Antibody swaps against a MoaD/ThiS family protein

Our target is a MoaD/ThiS family protein from Pseudomonadota: MKVRIKLISPLGRPPSGFDKFGAAAVDINSDATLADILARFELTRQEPYMTLVNGESIVASERDRHVMGDGDEVTIFPPIQGG

Our starting antibody Fv, with VH and VL each numbered sequentially: VH: QVQLVQSGAEVKKPGSSVKVSCKASGGSIRNLIISWVRQAPGQGLEWMGWIFAKVGYTNYAQKFQGRVIITADESSNTAYMELNSLKSEDTAVYYCAKGLAGPLDFFLNRSGYGNVIWGQGTMVTVSS VL: DIVLTQTPLSLPVSLGDQASISCRSSQSLLDSEGNNQLHWYLQKPGQSPKLLIYKASNRASGVPDRFSGSGSGTDFTLKISRVEAEDLGVYFCSQTSYGGRLTFGAGTKLELK

In silico complex, binder last:
């Protein structure tokens, strides 16, 4: 099944795997969690960020147990970078 | 449906600040991206920034970084735009709007692309 | 930043004429899902802008069939098949770049000859 990811990037080009609007699509197993999705993008340990699934905030402590559904939409808000 | 009503016209001196309000009715601002766009007399539209009120996340145009502060207050259902160190070239109509962020609005609140609402505009005049 | 260039800046017409407005982007606006992230607004005198066309070719709710959008990538066109008096005003194209940053074209003033 597929999920769609939107990365909010306040400056610069999106990372590899995203289009110029910060979007990506990922194929996942039926048992995949939000943590599994995020691990693919190397975002989990470098900076504080927040995630929404279908517009609902999922805190970091719940990512390992949030099971994804087909067609789910994930939004990632990285920290605001200084000037 | 959601409507956006802005505060009234203001006349300001150079060097001062202005804070324009944008009150939503017919729905909460919590799940909205509220964008701020200005238009100098006889000129085009210039994006200043936006806020996603649910998480307080802001994104500013580089031209305004350091001078603009966009905030939201869920309890009053109101977004604000404050512009500091005013100059005569800041004379403009200031608009708030929802739904301008395109795919981001869709992802954040399931809003369709065609659901764009603008406030009525607030004239800010900066003169000596 | 992505630059949007509109032509013409002024478009004199007679009522009933066909009108055509161009918007050219400095970078492709086509996303990985095949959508063009280019939108058109009309601002009538003394009013706020109003959405006409989203994603290059989709009419917003309540927008008459005489308005149509076309184009892909970097070149986009808004057409009005038969101009009416209520269509007069300034037309803007806009885009949202990555990170949700917006830009607008300079506008095209549709006015009577």
């Amino acid at each position: 099944m597929k999920v769609r990811i939107k990365l909010i990037s306040p400056l610069g080009r999106p990372p590899s795997g995203f289009d110029k609007f910060g979007a990506a699509a990922v194929d996942i197993n039926s048992d995949a969690t939000l943590a599994d999705i995020l691990a693919r993008f190397e975002l989990t340990r470098q900076e504080p960020y927040m995630t929404l699934v279908n517009g609902e905030s999922i805190v970091a402590s719940e990512r390992d147990r949030h099971v994804m559904g087909d067609g789910d939409e994930v939004t990632i808000f990285p920290p605001i970078q200084g000037g | 449906q959601v409507q956006l009503v802005q505060s009234g016209a203001e006349v300001k001196k150079p060097g001062s600040s202005v804070k324009v309000s944008c009150k939503a009715s017919g729905g909460s601002i919590r799940n909205l991206i509220i964008s701020w766009v200005r238009q100098a007399p006889g000129q085009g539209l210039e994006w200043m920034g936006w806020i996603f009120a649910k998480v307080g996340y802001t994104n500013y145009a580089q031209k305004f970084q350091g001078r603009v502060i966009i905030t939201a207050d869920e309890s009053s259902n109101t977004a604000y735009m404050e512009l500091n160190s005013l100059k005569s070239e800041d004379t403009a109509v200031y608009y708030c709007a929802k739904g301008l962020a395109g795919p981001l609005d869709f992802f954040l609140n399931r809003s369709g692309y065609g659901n764009v609402i603008w406030g009525q505009g607030t004239m800010v005049t900066v003169s000596s | 930043d992505i630059v949007l260039t509109q032509t013409p800046l002024s478009l004199p017409v007679s009522l009933g004429d066909q009108a055509s407005i161009s918007c050219r982007s400095s970078q492709s606006l086509l996303d990985s899902e095949g959508n063009n992230q280019l939108h058109w607004y009309l601002q009538k005198p003394g009013q706020s802008p109003k959405l006409l066309i989203y994603k290059a070719s989709n009419r917003a709710s309540g927008v008459p069939d005489r308005f149509s959008g076309s184009g892909s990538g970097t070149d986009f066109t808004l057409k009005i098949s038969r101009v009416e008096a209520e269509d007069l005003g300034v037309y803007f194209c806009s885009q949202t770049s990555y990170g949700g940053r917006l830009t607008f074209g300079a506008g095209t003033k549709l006015e009577l000859k």

Every structure and binding outcome here comes from prediction, and none from measurement.

We begin with VH V55P/F106H. V55 rests against the target's M50, and F106 against its E73. With these swaps, the antibody is predicted to bind less strongly than the baseline, our best design so far. The model cannot place it with confidence. Proline may strain CDR-H2, but we cannot separate its effect from the histidine's.

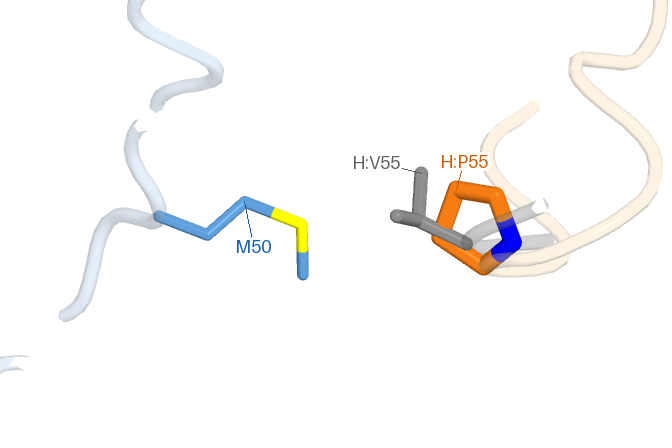
VH V55P laid onto the baseline's pose near target M50, with the old side chain gray, the new one orange and the target blue. In every panel, a dashed line is a polar contact in that particular model; the text counts only contacts that most of the models share.

Now take VH Y57I/F106Y. Y57 lies across target I8, F77, P78 and I80, while F106 meets E73. The predicted effect on binding is a reduction. No reliable pose emerges, perhaps because isoleucine cannot cover that nonpolar patch as tyrosine does.

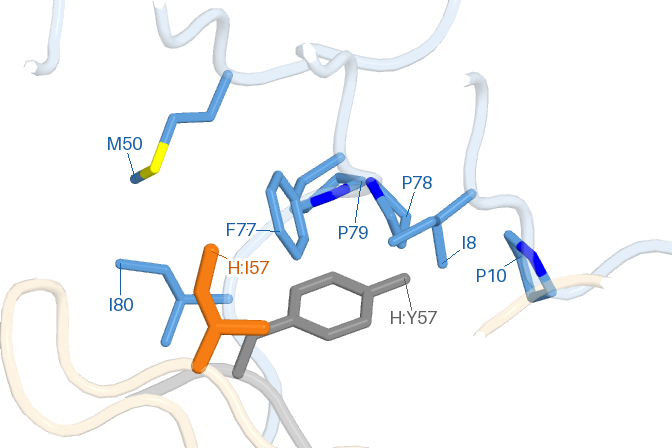
VH Y57I with target I8, F77, P78 and I80.

VH Y57F/F107L changes the same tyrosine, along with a ring that lies on target R4, I5, K6 and E73. This mutant is computed to be worse than the baseline, and its placement is uncertain. Position 57 keeps its ring here, so the missing hydroxyl, the smaller side chain at 107, or both may matter.

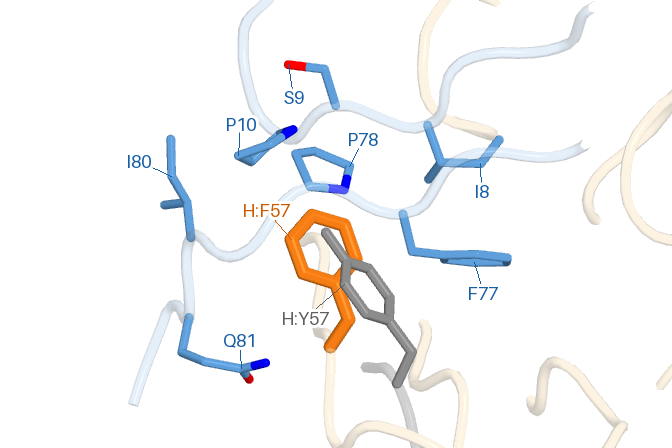
VH Y57F with target I8, F77, P78 and I80.

In VH F52Y/VL D31H, the original phenylalanine contacts target L52 and F77, and the aspartate contacts target F21. The prediction is strongly destabilizing for binding. We have no dependable structure to inspect, though a hydroxyl could be costly to bury among nonpolar side chains.

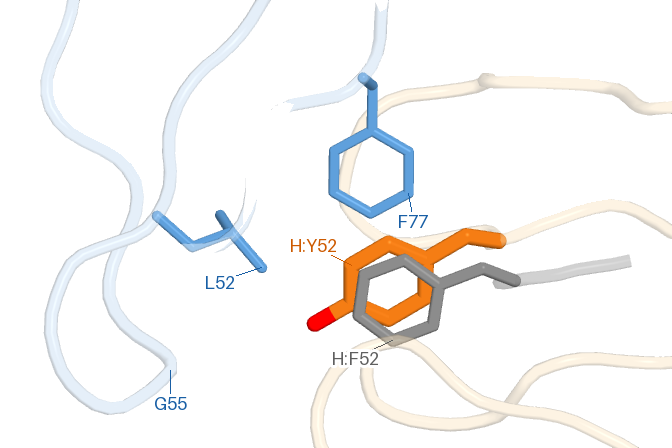
VH F52Y with target L52, G55 and F77.

VH Y57L/VL Y98L replaces the tyrosine on the target's F77 patch and another that spans target G12, R13, P14, K20 and F21. Predicted affinity slips. The pose is unresolved, and leucine plausibly offers too little flat surface at one or both sites.

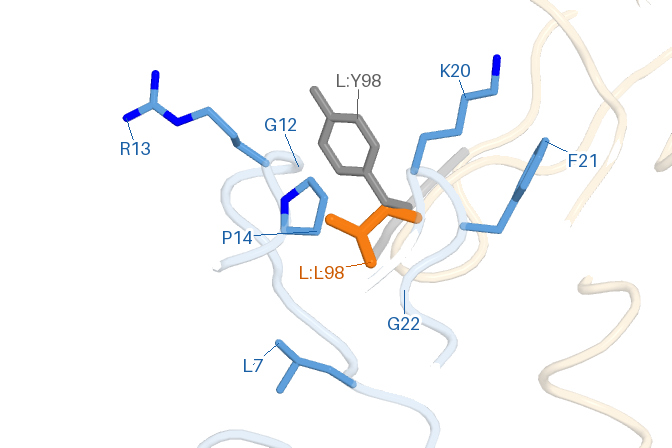
VL Y98L with target G12, R13, P14, K20 and F21.

VH Y57V/VL S28Q alters that VH tyrosine and a serine whose backbone hydrogen-bonds to target K20. We expect this mutant to bind less strongly. Again the model settles on no pose. Every replacement of Y57 has accompanied a loss, which suggests the tyrosine matters, although none came alone.

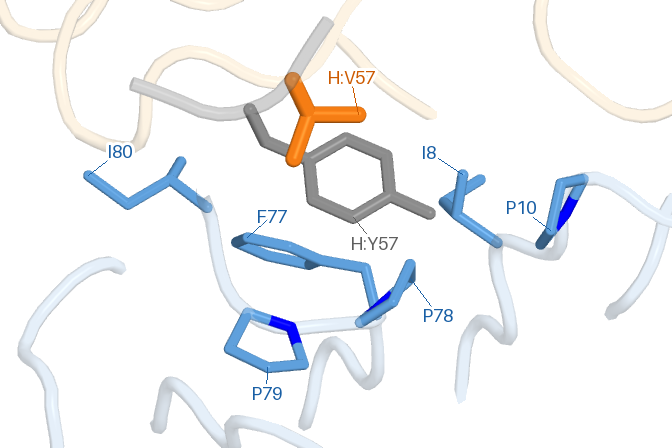
VH Y57V with target I8, F77, P78 and I80.

Consider VH F106I/VL G99R. F106 sits against target E73, and G99 only grazes target I8 and S9. The computed effect on binding is roughly neutral. I106 hardly reaches E73, while R99 lies against target P10, P14 and F21 and hydrogen-bonds to the backbone of K20 and F21. However, VL Q37 leaves F21, and VL Y98 leaves G12 and R13. The gains and losses may cancel, and we keep the baseline.

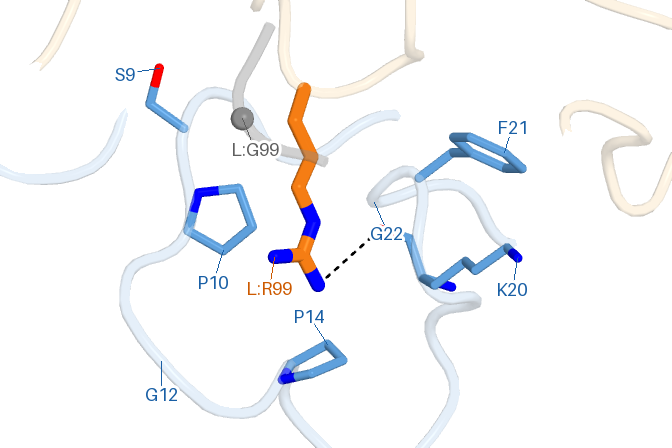
VL G99R with target P10, P14, K20 and F21.

In VH P103E/VL S28D, the proline only brushes target K6, and the serine makes its backbone hydrogen bond to target K20. Against the baseline, the prediction is better. E103 forms a salt bridge with target R4, and D28 adds one with K20 while keeping the backbone bond. VH F107 gains target V74 and VL L30 gains a backbone bond to K20, though VH Y57 loses I80. Placing acids beside basic residues probably helps, but the credit belongs to the pair. We carry both swaps into the new baseline.

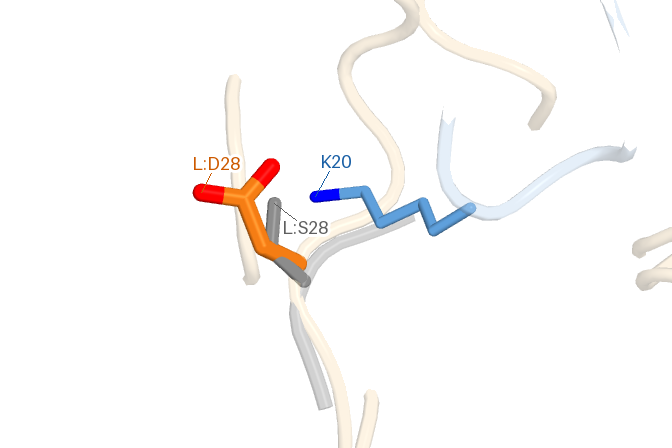
VL S28D with target K20.

VH A101L/VL T96V changes an alanine with no steady target contact and a threonine at the fringe of target F21. The swaps are predicted to stabilize binding. The new side chains engage the target no more than the old, so direct contacts do not explain this. Elsewhere, VH W50 gains target F77, and VH V55 gains L52 and F77. The more hydrophobic residues may settle the antibody's loops. Both join the baseline.

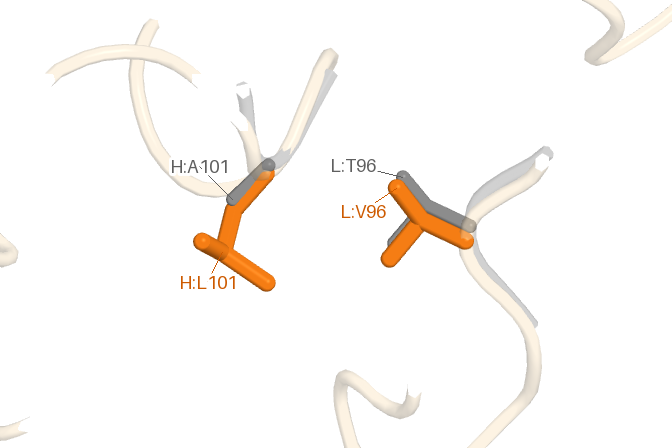
VL T96V and VH A101L, with no target residue close enough to draw.

Next is VH W50Y/VL D31K, where W50 rests on target F77 and D31 on target F21. Modelled affinity falls. Y50 is left just skimming target I8. K31 keeps F21 and forms a salt bridge with target D19, and VH E103 gains one with K6. But VL S32 loses its hydrogen bonds to D19, and VH F107 loses a backbone bond to target G55 that the baseline now has. The new charge pairs apparently cannot repay those losses.

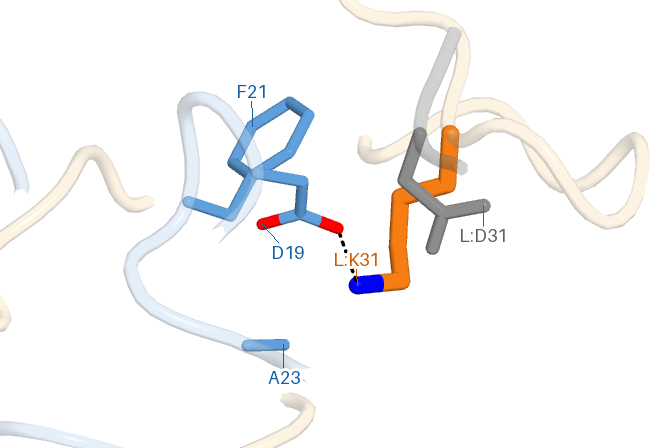
VL D31K with target D19, F21 and A23.

VH F52M/F106N removes the ring on target L52 and F77 and the ring on target E73. This antibody is predicted to bind more weakly. M52 only grazes target I8 and T75, and N106 hardly meets E73. VH W50 loses F77 and VH V55 loses M50 and L52, while VH K54 pairs with target E56 and VL Y98 reaches L7. The likely cost is a loosened hydrophobic cluster around CDR-H2.

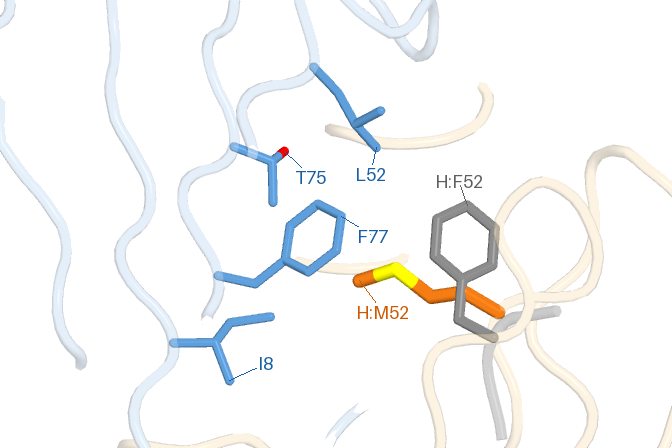
VH F52M with target I8, L52, T75 and F77.

VH F106R/VL L30E changes the ring against target E73 and a leucine whose backbone bonds to target K20. The predicted effect is about neutral, so the baseline stands. E30 keeps the backbone bond. R106 forms a salt bridge with E73 but sits near the like charge of target R4. The baseline's bridges from VH E103 to R4 and VH R110 to E73 disappear, as does VH W50's contact with F77. The arginine seems to reshuffle the charge network without improving it.

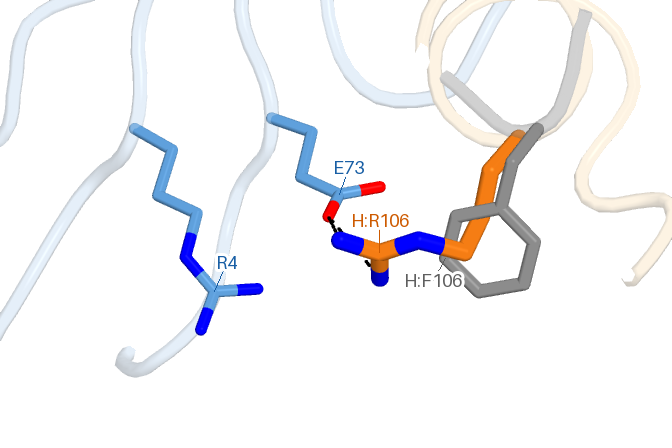
VH F106R with target R4 and E73.

In VH L108M/R110H, the leucine covers target L52, T75 and F77, and the arginine pairs with target E73. The computed result is worse than the baseline. M108 keeps T75 and F77 but misses L52, and H110 rests on target N54 with no salt bridge. VH F107 also loses V74 and its bond to G55. Shorter and mostly uncharged, histidine is probably a poor substitute for arginine, though the methionine may share the cost.

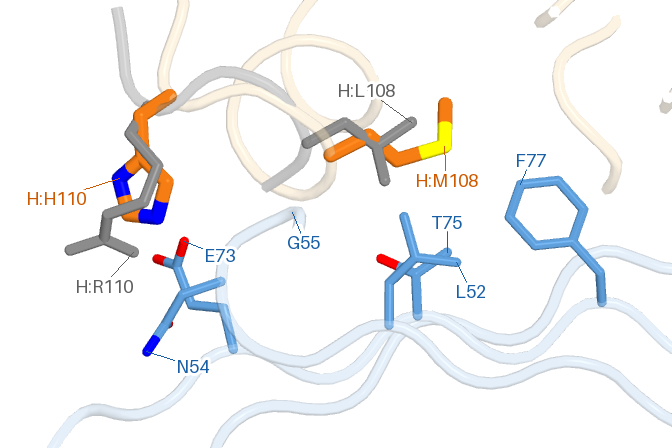
VH L108M/R110H with target L52, N54, E73, T75 and F77.

VL L30V/Y98W alters the backbone partner of target K20 and the tyrosine that now covers target S9, G12, R13, P14, F21 and G22. The prediction is essentially neutral for binding, and we keep the baseline. V30 retains the backbone bond. W98 gives up F21, reaches target L7 and hydrogen-bonds to the backbone of L11 and G12. This loop appears to accept another large aromatic with a hydrogen-bond donor.

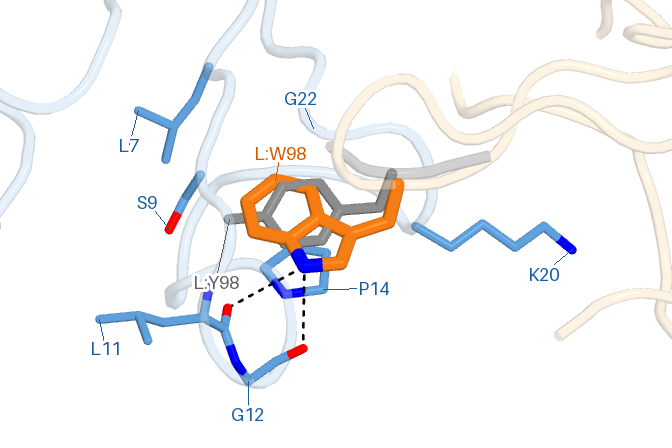
VL Y98W with target L7, S9, L11, G12 and P14.

Take VL L29K/S32G. L29 leans on target F21, and S32 holds target D19 through side-chain and backbone hydrogen bonds. Predicted affinity drops sharply. The model finds no convincing pose. Putting a charge by F21 while removing the serine hydroxyl could undo CDR-L1's hold on this loop.

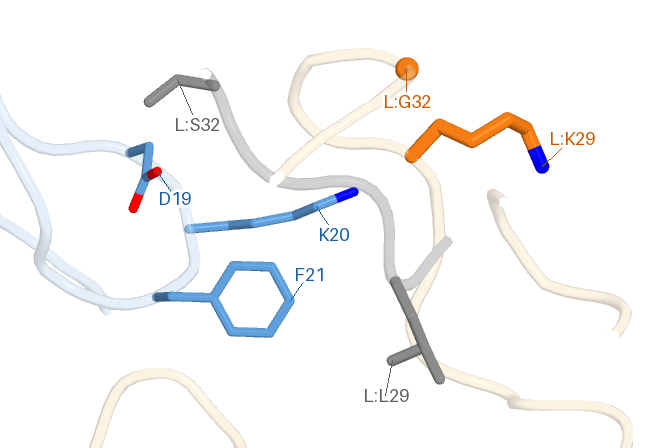
VL L29K/S32G laid onto the baseline's pose, with target D19, K20 and F21.

VH F107K/VL L30V revisits the backbone partner of target K20, together with the phenylalanine that covers target R4, I5, K6, E73 and V74 and bonds to the G55 backbone. We expect this mutant to bind about as strongly as the baseline, which stays. V30 keeps its bond. K107 touches only K6 and E73, forming a salt bridge with the latter. VH E103 and R110 lose their bridges, and VH F106 leaves E73. The contacts do not readily explain why so much loss costs so little.

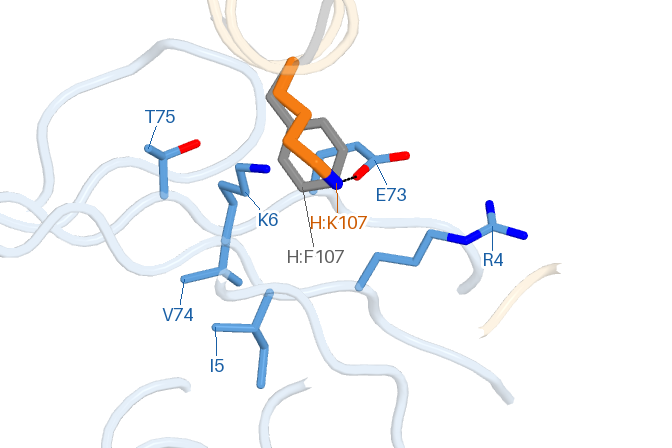
VH F107K with target R4, I5, K6, E73 and V74.

VL L29H/Y98I replaces the leucine on target F21 and the tyrosine spread over F21 and the loop around P14. The predicted effect is a large reduction in binding. No pose can be trusted here. Both aliphatic replacements of Y98 have come with losses while tryptophan was tolerated, hinting that a ring matters, although the histidine could also be responsible.

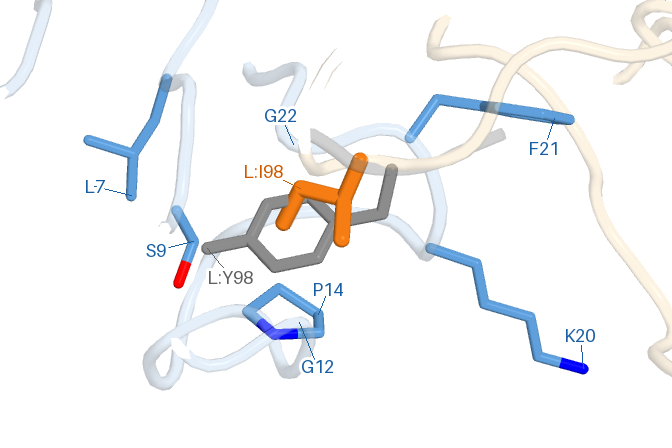
VL Y98I with target S9, G12, P14, F21 and G22.

In VL L29F/S97T, the leucine contacts target F21 and the serine only brushes it. The computed result is far worse than the baseline. The new residues meet F21 much as before, so local contacts do not account for this. VH W50 and V55 lose target F77, and VH F107 loses its G55 bond, although VH E103 gains a bridge to K6. Extra bulk near F21 may shift the whole antibody.

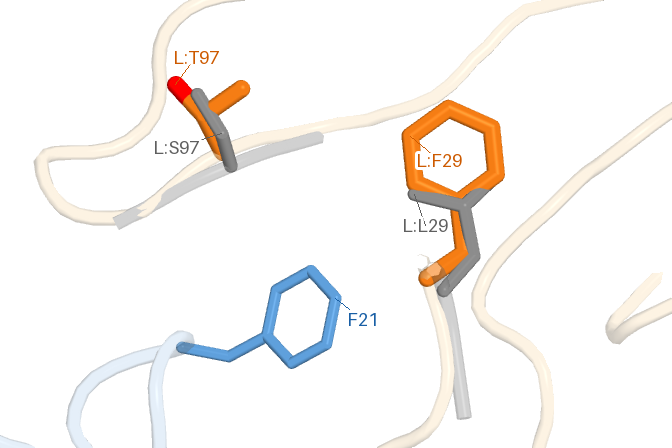
VL L29F/S97T with target F21.

Our best design therefore carries VH A101L/P103E and VL S28D/T96V. It is predicted to bind far better than the start, with moderate confidence in the modelled interface.

Its sequence is: VH: QVQLVQSGAEVKKPGSSVKVSCKASGGSIRNLIISWVRQAPGQGLEWMGWIFAKVGYTNYAQKFQGRVIITADESSNTAYMELNSLKSEDTAVYYCAKGLLGELDFFLNRSGYGNVIWGQGTMVTVSS VL: DIVLTQTPLSLPVSLGDQASISCRSSQDLLDSEGNNQLHWYLQKPGQSPKLLIYKASNRASGVPDRFSGSGSGTDFTLKISRVEAEDLGVYFCSQVSYGGRLTFGAGTKLELK

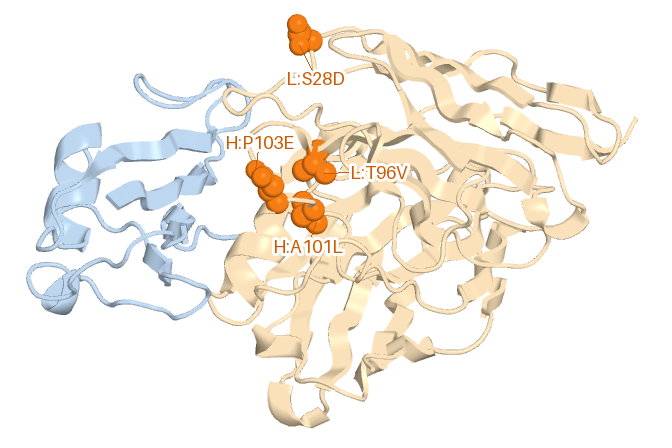
The final complex, with the target pale blue, the antibody pale orange and the changed side chains as orange spheres.

So what does this target want? Because the swaps came in pairs, each preference is an inference. On the nonpolar face formed by target I8, M50, L52 and F77, the predictions favor aromatics at VH W50, F52 and Y57, supported by aliphatic VH V55 and L108. On the target's loops around P14 and F21, they favor leucine at VL 29, tyrosine or tryptophan at VL 98, and VL S32 hydrogen-bonding to target D19.

Around those patches, they favor complementary charge: VH E103 for target R4, VL D28 for K20, and VH R110 for E73. They also favor hydrophobic VH L101 and VL V96 together, behind the interface. VL 30, which binds through its backbone, tolerates some variety, as do VH 106 and 107 in certain pairings. The predictions argue against replacing VL L29, disturbing the CDR-H2 aromatics, or gaining a salt bridge at the expense of established packing and hydrogen bonds.